Scientist: The starting design is a nanobody against a bacterial toxin, or possibly one domain of it.

Target: MKDIRWNTEKNQKLIDERGISFENIVDYLERGEILEVFDHPNQDKYKAQKVFSIQITDYVYLVPFVETESEIFLKTIIPSRQATKKHRGGK

Nanobody: QVQLVESGGGLVQPRGSLRLSCAASGFTTEIFSTSWYRQAPGKEREMVSTINGVLRSPNYSDSVKGRFTISRDNAKNTVYLHMNSLKPEDTAVYYCNARAGYLNPWGQGTQVTVSS

Here is the predicted structure of the unmutated complex.
């Protein structure tokens, strides 16, 4: 089983600025409520980084992460208008 | 088009073992979790075990912990439920369920009967 970790200061900024936290994301990951996983588009700069696509209410959030055998490290939570539009059009 | 097919059910004596299979086909997106549920006559469907494809963590109901093991074979796109130390109260129809993006399909079920 992999531990899920994140930067505590970054988590607080996300709560303060956007009202969303890495704990919220963990709830979706534990339930398997994930739309897709893809490689970070800039692999030259963010080697081995992947992105979860997760719908929370009416919006899709992109959650970049790094993964090892024992750990998933969440980097940030980005609301995405284009990902929201993409998944609404697919439904 | 997406499909889950359970197999491996049957009649078994108490303390016996069975292996159930849930074979997935037709999925164009990744399956992020697969669960086994069971329903005995006159009872509600209950969760037995779940395997999370991202966290790779198995989860079990209290009634089956230590006796059942869930595993996944990615090459075969199949999830297994290894049932050991079977008891008459494990008698039920066993269903698999998957989460793959917006899709949440169920299989048709396989009967497990443990004789008393």
């Amino acid at each position: 089983m992999k531990d899920i970790r994140w930067n505590t200061e970054k988590n607080q900024k996300l709560i303060d600025e956007r009202g969303i936290s890495f704990e919220n994301i963990v709830d979706y990951l534990e339930r398997g409520e994930i739309l897709e996983v893809f490689d970070h588009p800039n692999q030259d700069k963010y080697k081995a980084q992947k992105v979860f696509s997760i719908q929370i209410t009416d919006y899709v959030y992109l959650v970049p992460f790094v993964e090892t055998e024992s750990e998933i490290f969440l980097k940030t939570i980005i609301p995405s208008r284009q990902a929201t539009k993409k998944h609404r059009g697919g439904k | 088009q997406v499909q889950l097919v359970e197999s491996g059910g049957g009649l078994v004596q108490p303390r016996g073992s069975l292996r159930l299979s849930c074979a997935a086909s037709g999925f164009t997106t990744e399956i992020f979790s697969t669960s086994w549920y069971r329903q005995a006559p006159g009872k509600e469907r209950e969760m037995v075990s779940t395997i999370n494809g991202v966290l790779r963590s198995p989860n079990y109901s209290d009634s089956v912990k230590g006796r059942f093991t869930i595993s996944r074979d990615n090459a075969k796109n199949t999830v297994y439920l290894h049932m050991n130390s079977l008891k008459p109260e494990d008698t039920a129809v066993y269903y698999c369920n998957a989460r793959a993006g917006y899709l949440n399909p169920w299989g048709q079920g396989t009967q497990v009967t443990v004789s008393s």

With each chain numbered sequentially, how does it sit?

Colleague: All structures and binding effects here are computed, not measured. In the nanobody's CDR1, Phe32 rests on target Gly32, Ile34, Glu36 and Val37.

In CDR2, Asn52 hydrogen-bonds to the backbone of target Leu29 and Glu30, Val54 meets target Ile34 and Phe52, and Ser57 meets target Met1. Leu55 pairs backbones with target Lys2 and lies against Ile4 and Glu30.

In CDR3, Arg99 leans on target Glu33, while Tyr102 touches target Leu35 and His87 and hydrogen-bonds to Gln55.

Scientist: Would changing the nanobody's asparagine 52 to phenylalanine, valine 54 to tyrosine and arginine 99 to lysine alter binding?

Colleague: Yes, predicted binding is far weaker, with no reliable pose. Phenylalanine cannot make asparagine's hydrogen bonds, and tyrosine may crowd valine's site, but the three effects are inseparable.

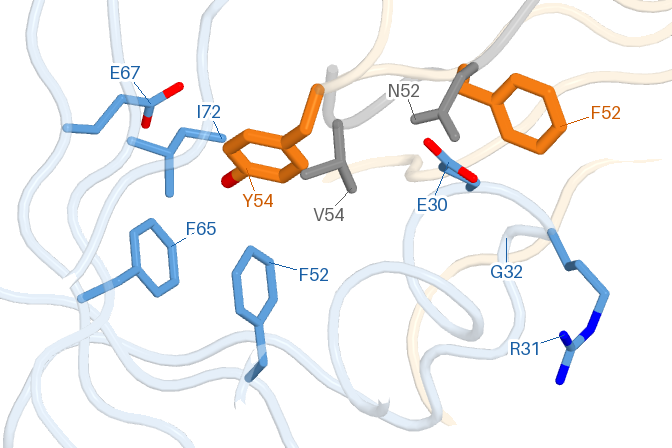
Valine 54 to tyrosine and asparagine 52 to phenylalanine near target Glu30 and Phe52, with old side chains gray, new ones orange and target residues blue. The close-ups each come from a single predicted structure, whose polar contacts are dashed; the description keeps to bonds found in a majority of the models.

Scientist: Will the target be held less tightly after glutamate 30 to proline with tyrosine 102 to arginine?

Colleague: Yes, much less tightly, by prediction, and no convincing pose emerges. Nanobody Glu30 only grazes target Val37, but proline could distort CDR1. Tyrosine's contacts are also at stake.

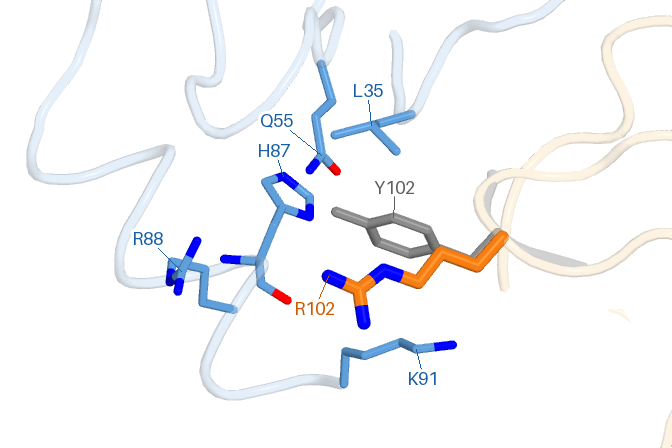
Tyrosine 102 to arginine, overlaid on the earlier pose, near target Leu35, Gln55 and His87.

Scientist: Which way does tyrosine 102 to arginine alone shift affinity?

Colleague: Neither way; predicted affinity is about unchanged. Arginine keeps tyrosine's partners, adding contact with target Gly90 and a hydrogen bond to the His87 backbone, without evident gain. That implicates proline in the previous mutant. The starting design remains the current lead.

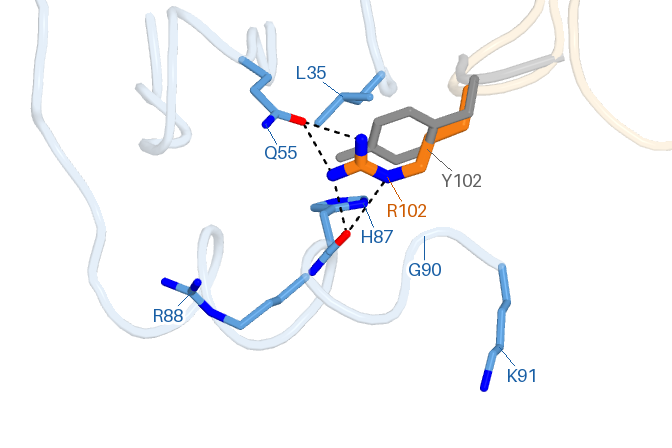
Tyrosine 102 to arginine near target Gln55, His87 and Gly90.

Scientist: Does binding get worse or better with arginine 99 to isoleucine?

Colleague: Much worse, most likely, with no dependable pose. Arginine's long, positive side chain plausibly suits the acidic target Glu33, whereas isoleucine is short and nonpolar.

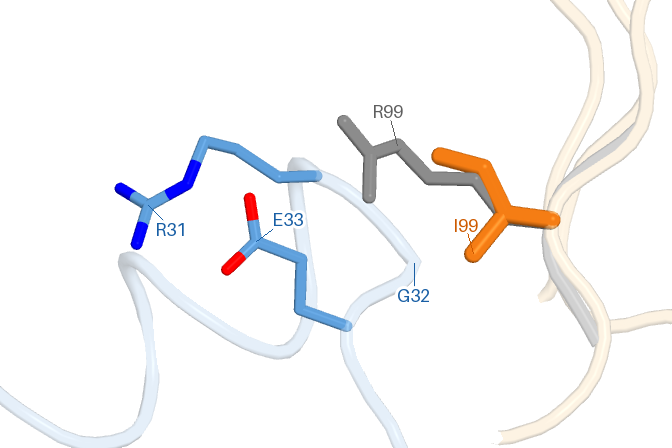
Arginine 99 to isoleucine, overlaid on the earlier pose, near target Glu33.

Scientist: Would threonine 29 to serine, glycine 53 to isoleucine and arginine 56 to glutamate make a difference?

Colleague: Yes, modelled binding is far weaker and the pose uncertain. Of these residues, only Arg56 even brushes the target, at Met1, so lost contacts explain little. Isoleucine might strain the CDR2 turn.

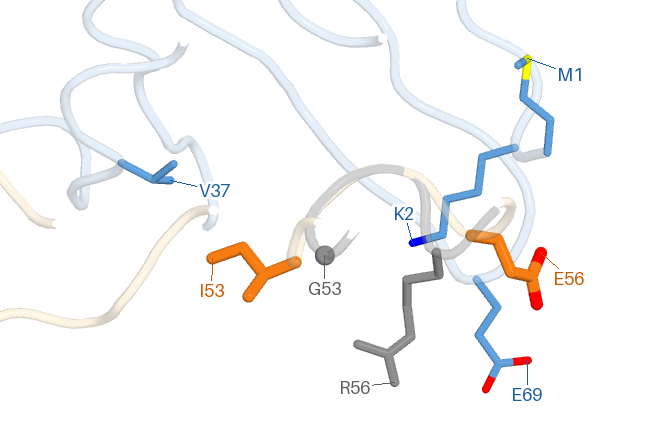
Arginine 56 to glutamate and glycine 53 to isoleucine, with target Met1, Lys2 and Val37.

Scientist: Is the grip looser after serine 33 to glutamine, arginine 56 to glycine and glycine 101 to serine?

Colleague: No, it is predicted to be tighter, making this the current lead. Gln33 reaches the backbone of target Arg31 with a hydrogen bond, where serine scarcely touches. Ser101 meets target Glu36, and Gly56 still skims Met1. Nanobody Tyr102 shifts from target His87 to Glu36, and Arg99 bonds to the target's Gly32 backbone. No single change can take the credit.

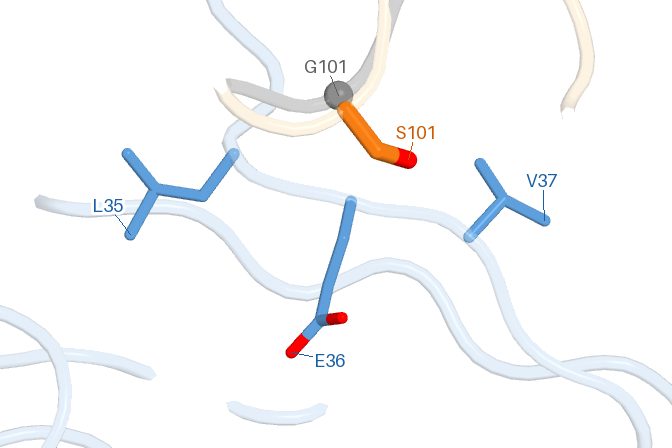
Glycine 101 to serine near target Leu35 and Glu36, with the old binder overlaid on the new pose.

Scientist: Predict how tyrosine 102 to lysine shifts affinity.

Colleague: Downward; affinity likely drops. The ring's contact with target Glu36 goes, and lysine lands near target Lys86, where the positive charges probably repel.

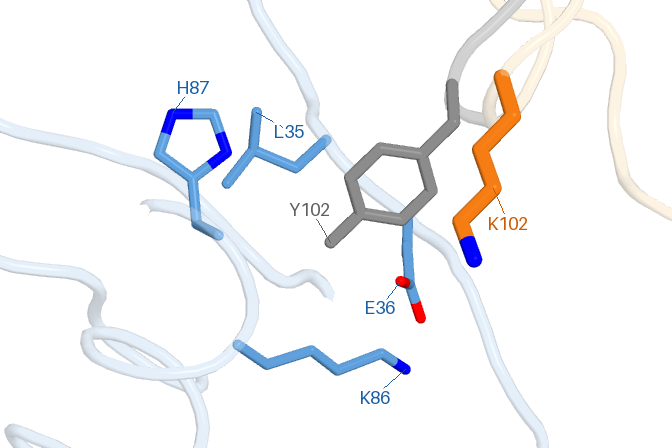
Tyrosine 102 to lysine near target Glu36 and Lys86.

Scientist: Is binding worse or better with serine 101 to glycine?

Colleague: Far better, most likely, so this becomes the current lead. Serine's contact with target Glu36 gives way to a backbone-to-backbone hydrogen bond with Ile34. Nanobody Tyr102 regains target Gln55, and Arg99 returns to Glu33. Having no side chain probably lets the loop approach closely. It seems the changes at 33 and 56, which stay, succeeded despite the serine.

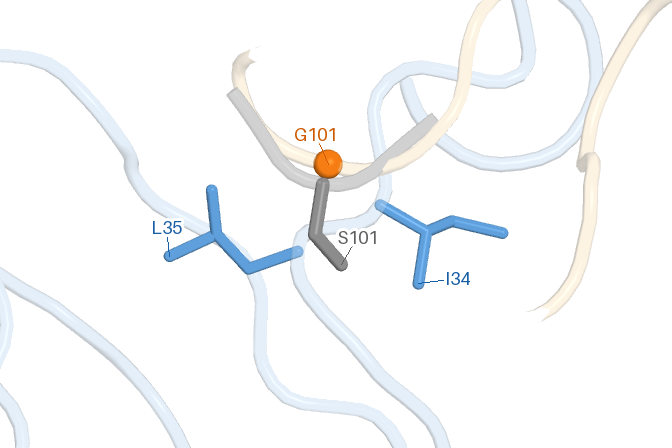
Serine 101 to glycine near target Ile34 and Leu35, with the old binder overlaid on the new pose.

Scientist: Would leucine 55 to valine leave binding any different?

Colleague: Yes, far weaker in the prediction, with no trustworthy pose. Shorter and branched nearer the backbone, valine may fail to reach target Ile4 and Glu30, or disturb the pairing with Lys2.

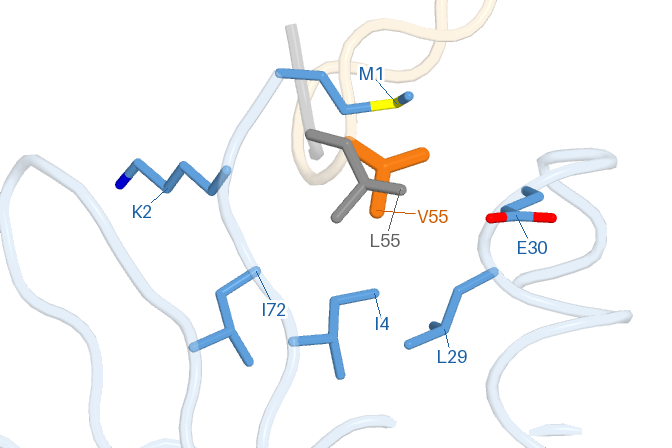
Leucine 55 to valine near target Lys2, Ile4 and Glu30.

Scientist: Will the hold loosen after threonine 29 to glycine with tyrosine 102 to arginine?

Colleague: No, it is expected to tighten, and this mutant becomes the current lead. Arginine keeps target Leu35 and Gln55, trades packing against His87 for a hydrogen bond to its backbone, and reaches Gly90. Nanobody position 29 has no lasting contact either way. Arginine alone was neutral earlier, so the gain could come from either change or their combination.

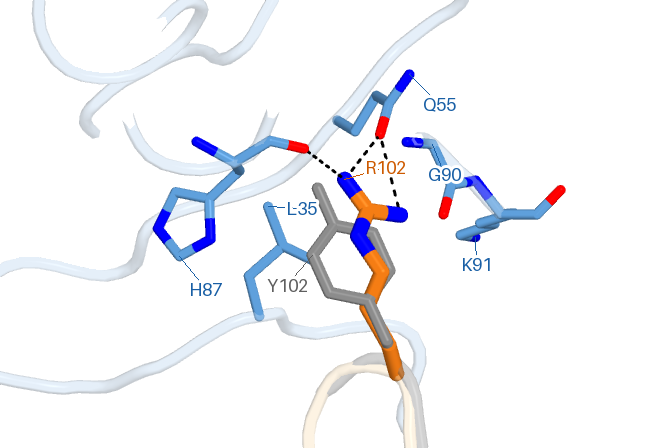
Tyrosine 102 to arginine near target Leu35, Gln55, His87 and Gly90.

Scientist: Where does affinity go with phenylalanine 32 to tyrosine and arginine 102 to lysine?

Colleague: Sharply downward, by prediction. Tyrosine keeps the ring's contacts and adds a hydrogen bond to the backbone of target Val37. Lysine retains target Leu35 and His87 but loses Gln55 and Gly90. Arginine's forked tip may be needed to bridge that site, though accommodating tyrosine's hydroxyl could also be costly.

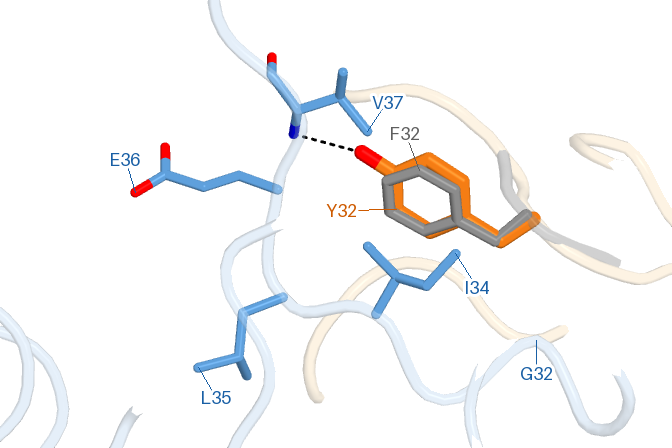
Phenylalanine 32 to tyrosine near target Ile34, Glu36 and Val37.

Scientist: Does glycine 56 to glutamate with arginine 102 to tyrosine help or hurt?

Colleague: It most likely hurts. Glutamate only brushes target Met1 and Lys2. Tyrosine keeps target Leu35 and Gln55 but gives up Gly90 and the His87 backbone bond. New contacts from nanobody Gln33 and Val54 apparently don't compensate.

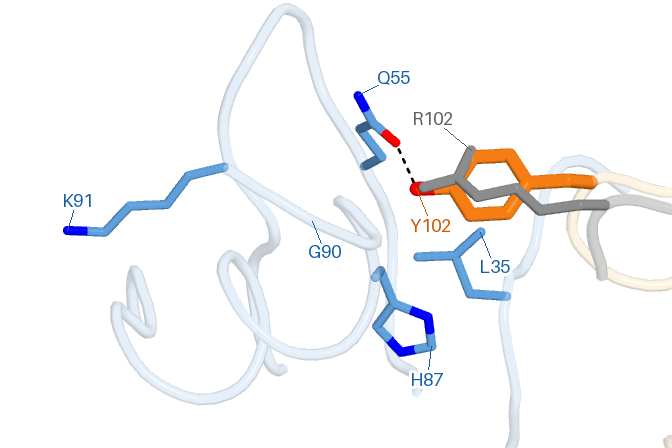
Arginine 102 to tyrosine near target Gln55, His87 and Gly90.

Scientist: Would glycine 56 to isoleucine affect binding?

Colleague: Yes, computed binding is far weaker, without a settled pose. Glycine hardly touches target Met1, so contacts don't explain it. Arginine and glutamate here both allow a pose, suggesting that isoleucine's branching beside the backbone suits this loop poorly.

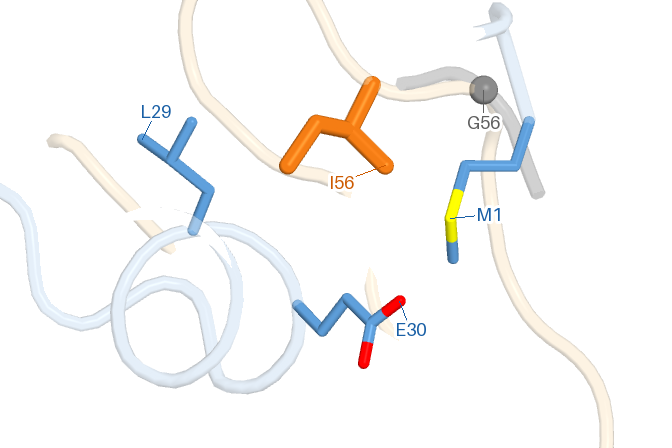
Glycine 56 to isoleucine near target Met1, Leu29 and Glu30.

Scientist: Is the target bound less tightly after phenylalanine 32 to tyrosine, glycine 56 to tyrosine and arginine 102 to alanine?

Colleague: Yes, far less tightly in the model, with no credible pose. Alanine cannot make arginine's side-chain hydrogen bonds around target Gln55 and His87, though either tyrosine may share the blame.

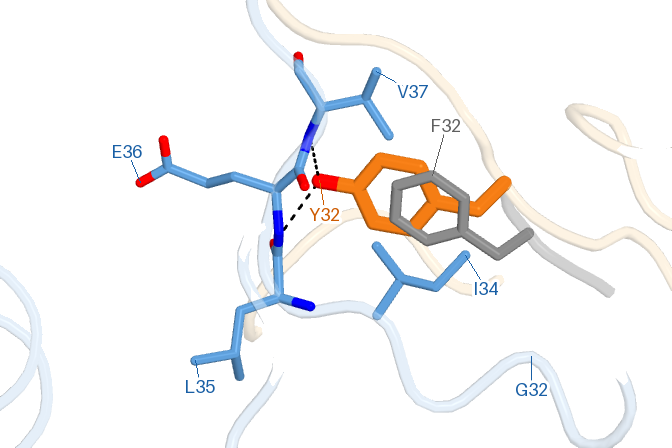
Phenylalanine 32 to tyrosine near target Gly32, Ile34 and Val37.

Scientist: Predict the effect of phenylalanine 32 to asparagine, asparagine 52 to leucine and glycine 101 to glutamate.

Colleague: Affinity likely drops steeply, and the pose is unresolved. The ring covering target Ile34 and Val37 goes, as does the amide bonding to Leu29 and Glu30. Glutamate may also obstruct the approach to target Ile34. Any of these could suffice.

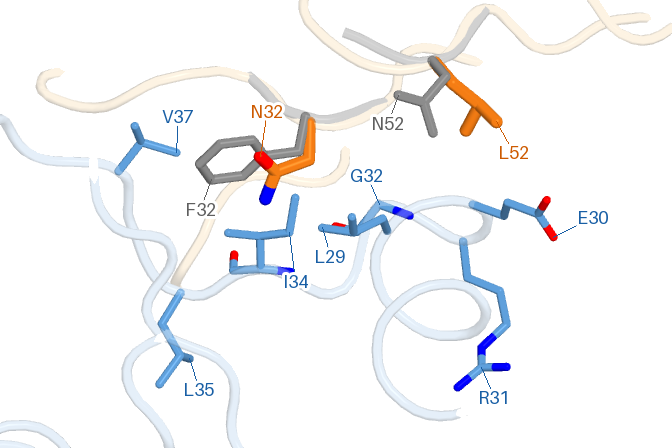
Phenylalanine 32 to asparagine and asparagine 52 to leucine, overlaid on the earlier pose, near target Leu29, Glu30 and Ile34.

Scientist: Is binding worse or better with proline 58 to glutamate, glycine 101 to histidine and arginine 102 to tyrosine?

Colleague: Much worse, most likely. Position 58 loses its contact with target Met1. Histidine meets target Glu36 instead of bonding to Ile34, while tyrosine pairs backbones with Leu35 and leaves Gln55. This resembles the serine 101 arrangement, suggesting again that a side chain there displaces CDR3.

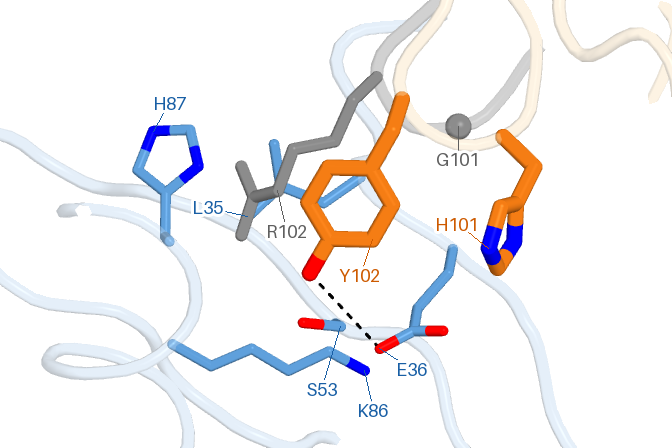
Arginine 102 to tyrosine and glycine 101 to histidine near target Leu35 and Glu36, with the old binder overlaid on the new pose.

Scientist: Would phenylalanine 32 to valine, arginine 99 to tyrosine and arginine 102 to serine bind differently?

Colleague: Yes, far more weakly by prediction, with no firm pose. Valine offers less surface to target Ile34 and Val37, serine is probably too short for Gln55, and tyrosine removes a positive charge near Glu33, which Arg99 now only grazes. Their individual costs are unknown.

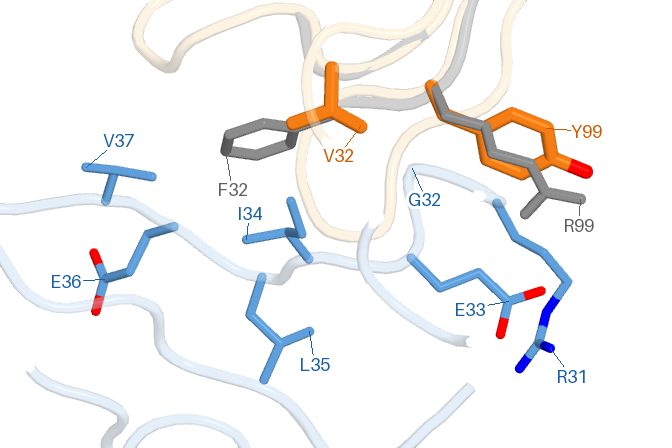
Phenylalanine 32 to valine and arginine 99 to tyrosine, overlaid on the earlier pose, near target Glu33, Ile34 and Val37.

Scientist: Which design is best overall?

Colleague: The current lead, carrying threonine 29 to glycine, serine 33 to glutamine, arginine 56 to glycine and tyrosine 102 to arginine. Its modelled interface is confident, and its predicted binding is far better than the starting design's.

Final nanobody: QVQLVESGGGLVQPRGSLRLSCAASGFTGEIFQTSWYRQAPGKEREMVSTINGVLGSPNYSDSVKGRFTISRDNAKNTVYLHMNSLKPEDTAVYYCNARAGRLNPWGQGTQVTVSS

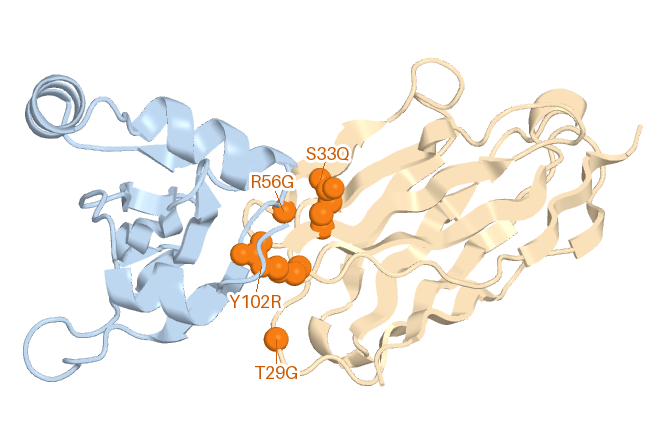
The whole final complex, with the target pale blue, the binder pale orange and side chains differing from the start as orange spheres.

Scientist: What does this target want from a binder?

Colleague: The predictions favor hydrogen bonds to its backbone, supported by well-fitted nonpolar contacts. The clearest nanobody preferences are Gly101 against target Ile34, Leu55 beside target Lys2 and Ile4, and arginine over isoleucine at 99, near target Glu33.

Combined changes give less certain support to Phe32 over target Ile34 and Val37, polar Gln33 and Asn52 reaching the target backbone from Leu29 to Arg31, and glycines at 29 and 56. At 102, they favor a long hydrogen-bonding side chain that reaches target Gln55, with arginine perhaps ahead of tyrosine.

They argue against side chains at 101, valine at 55, isoleucine at 56, lysine at 102 and probably proline at 30.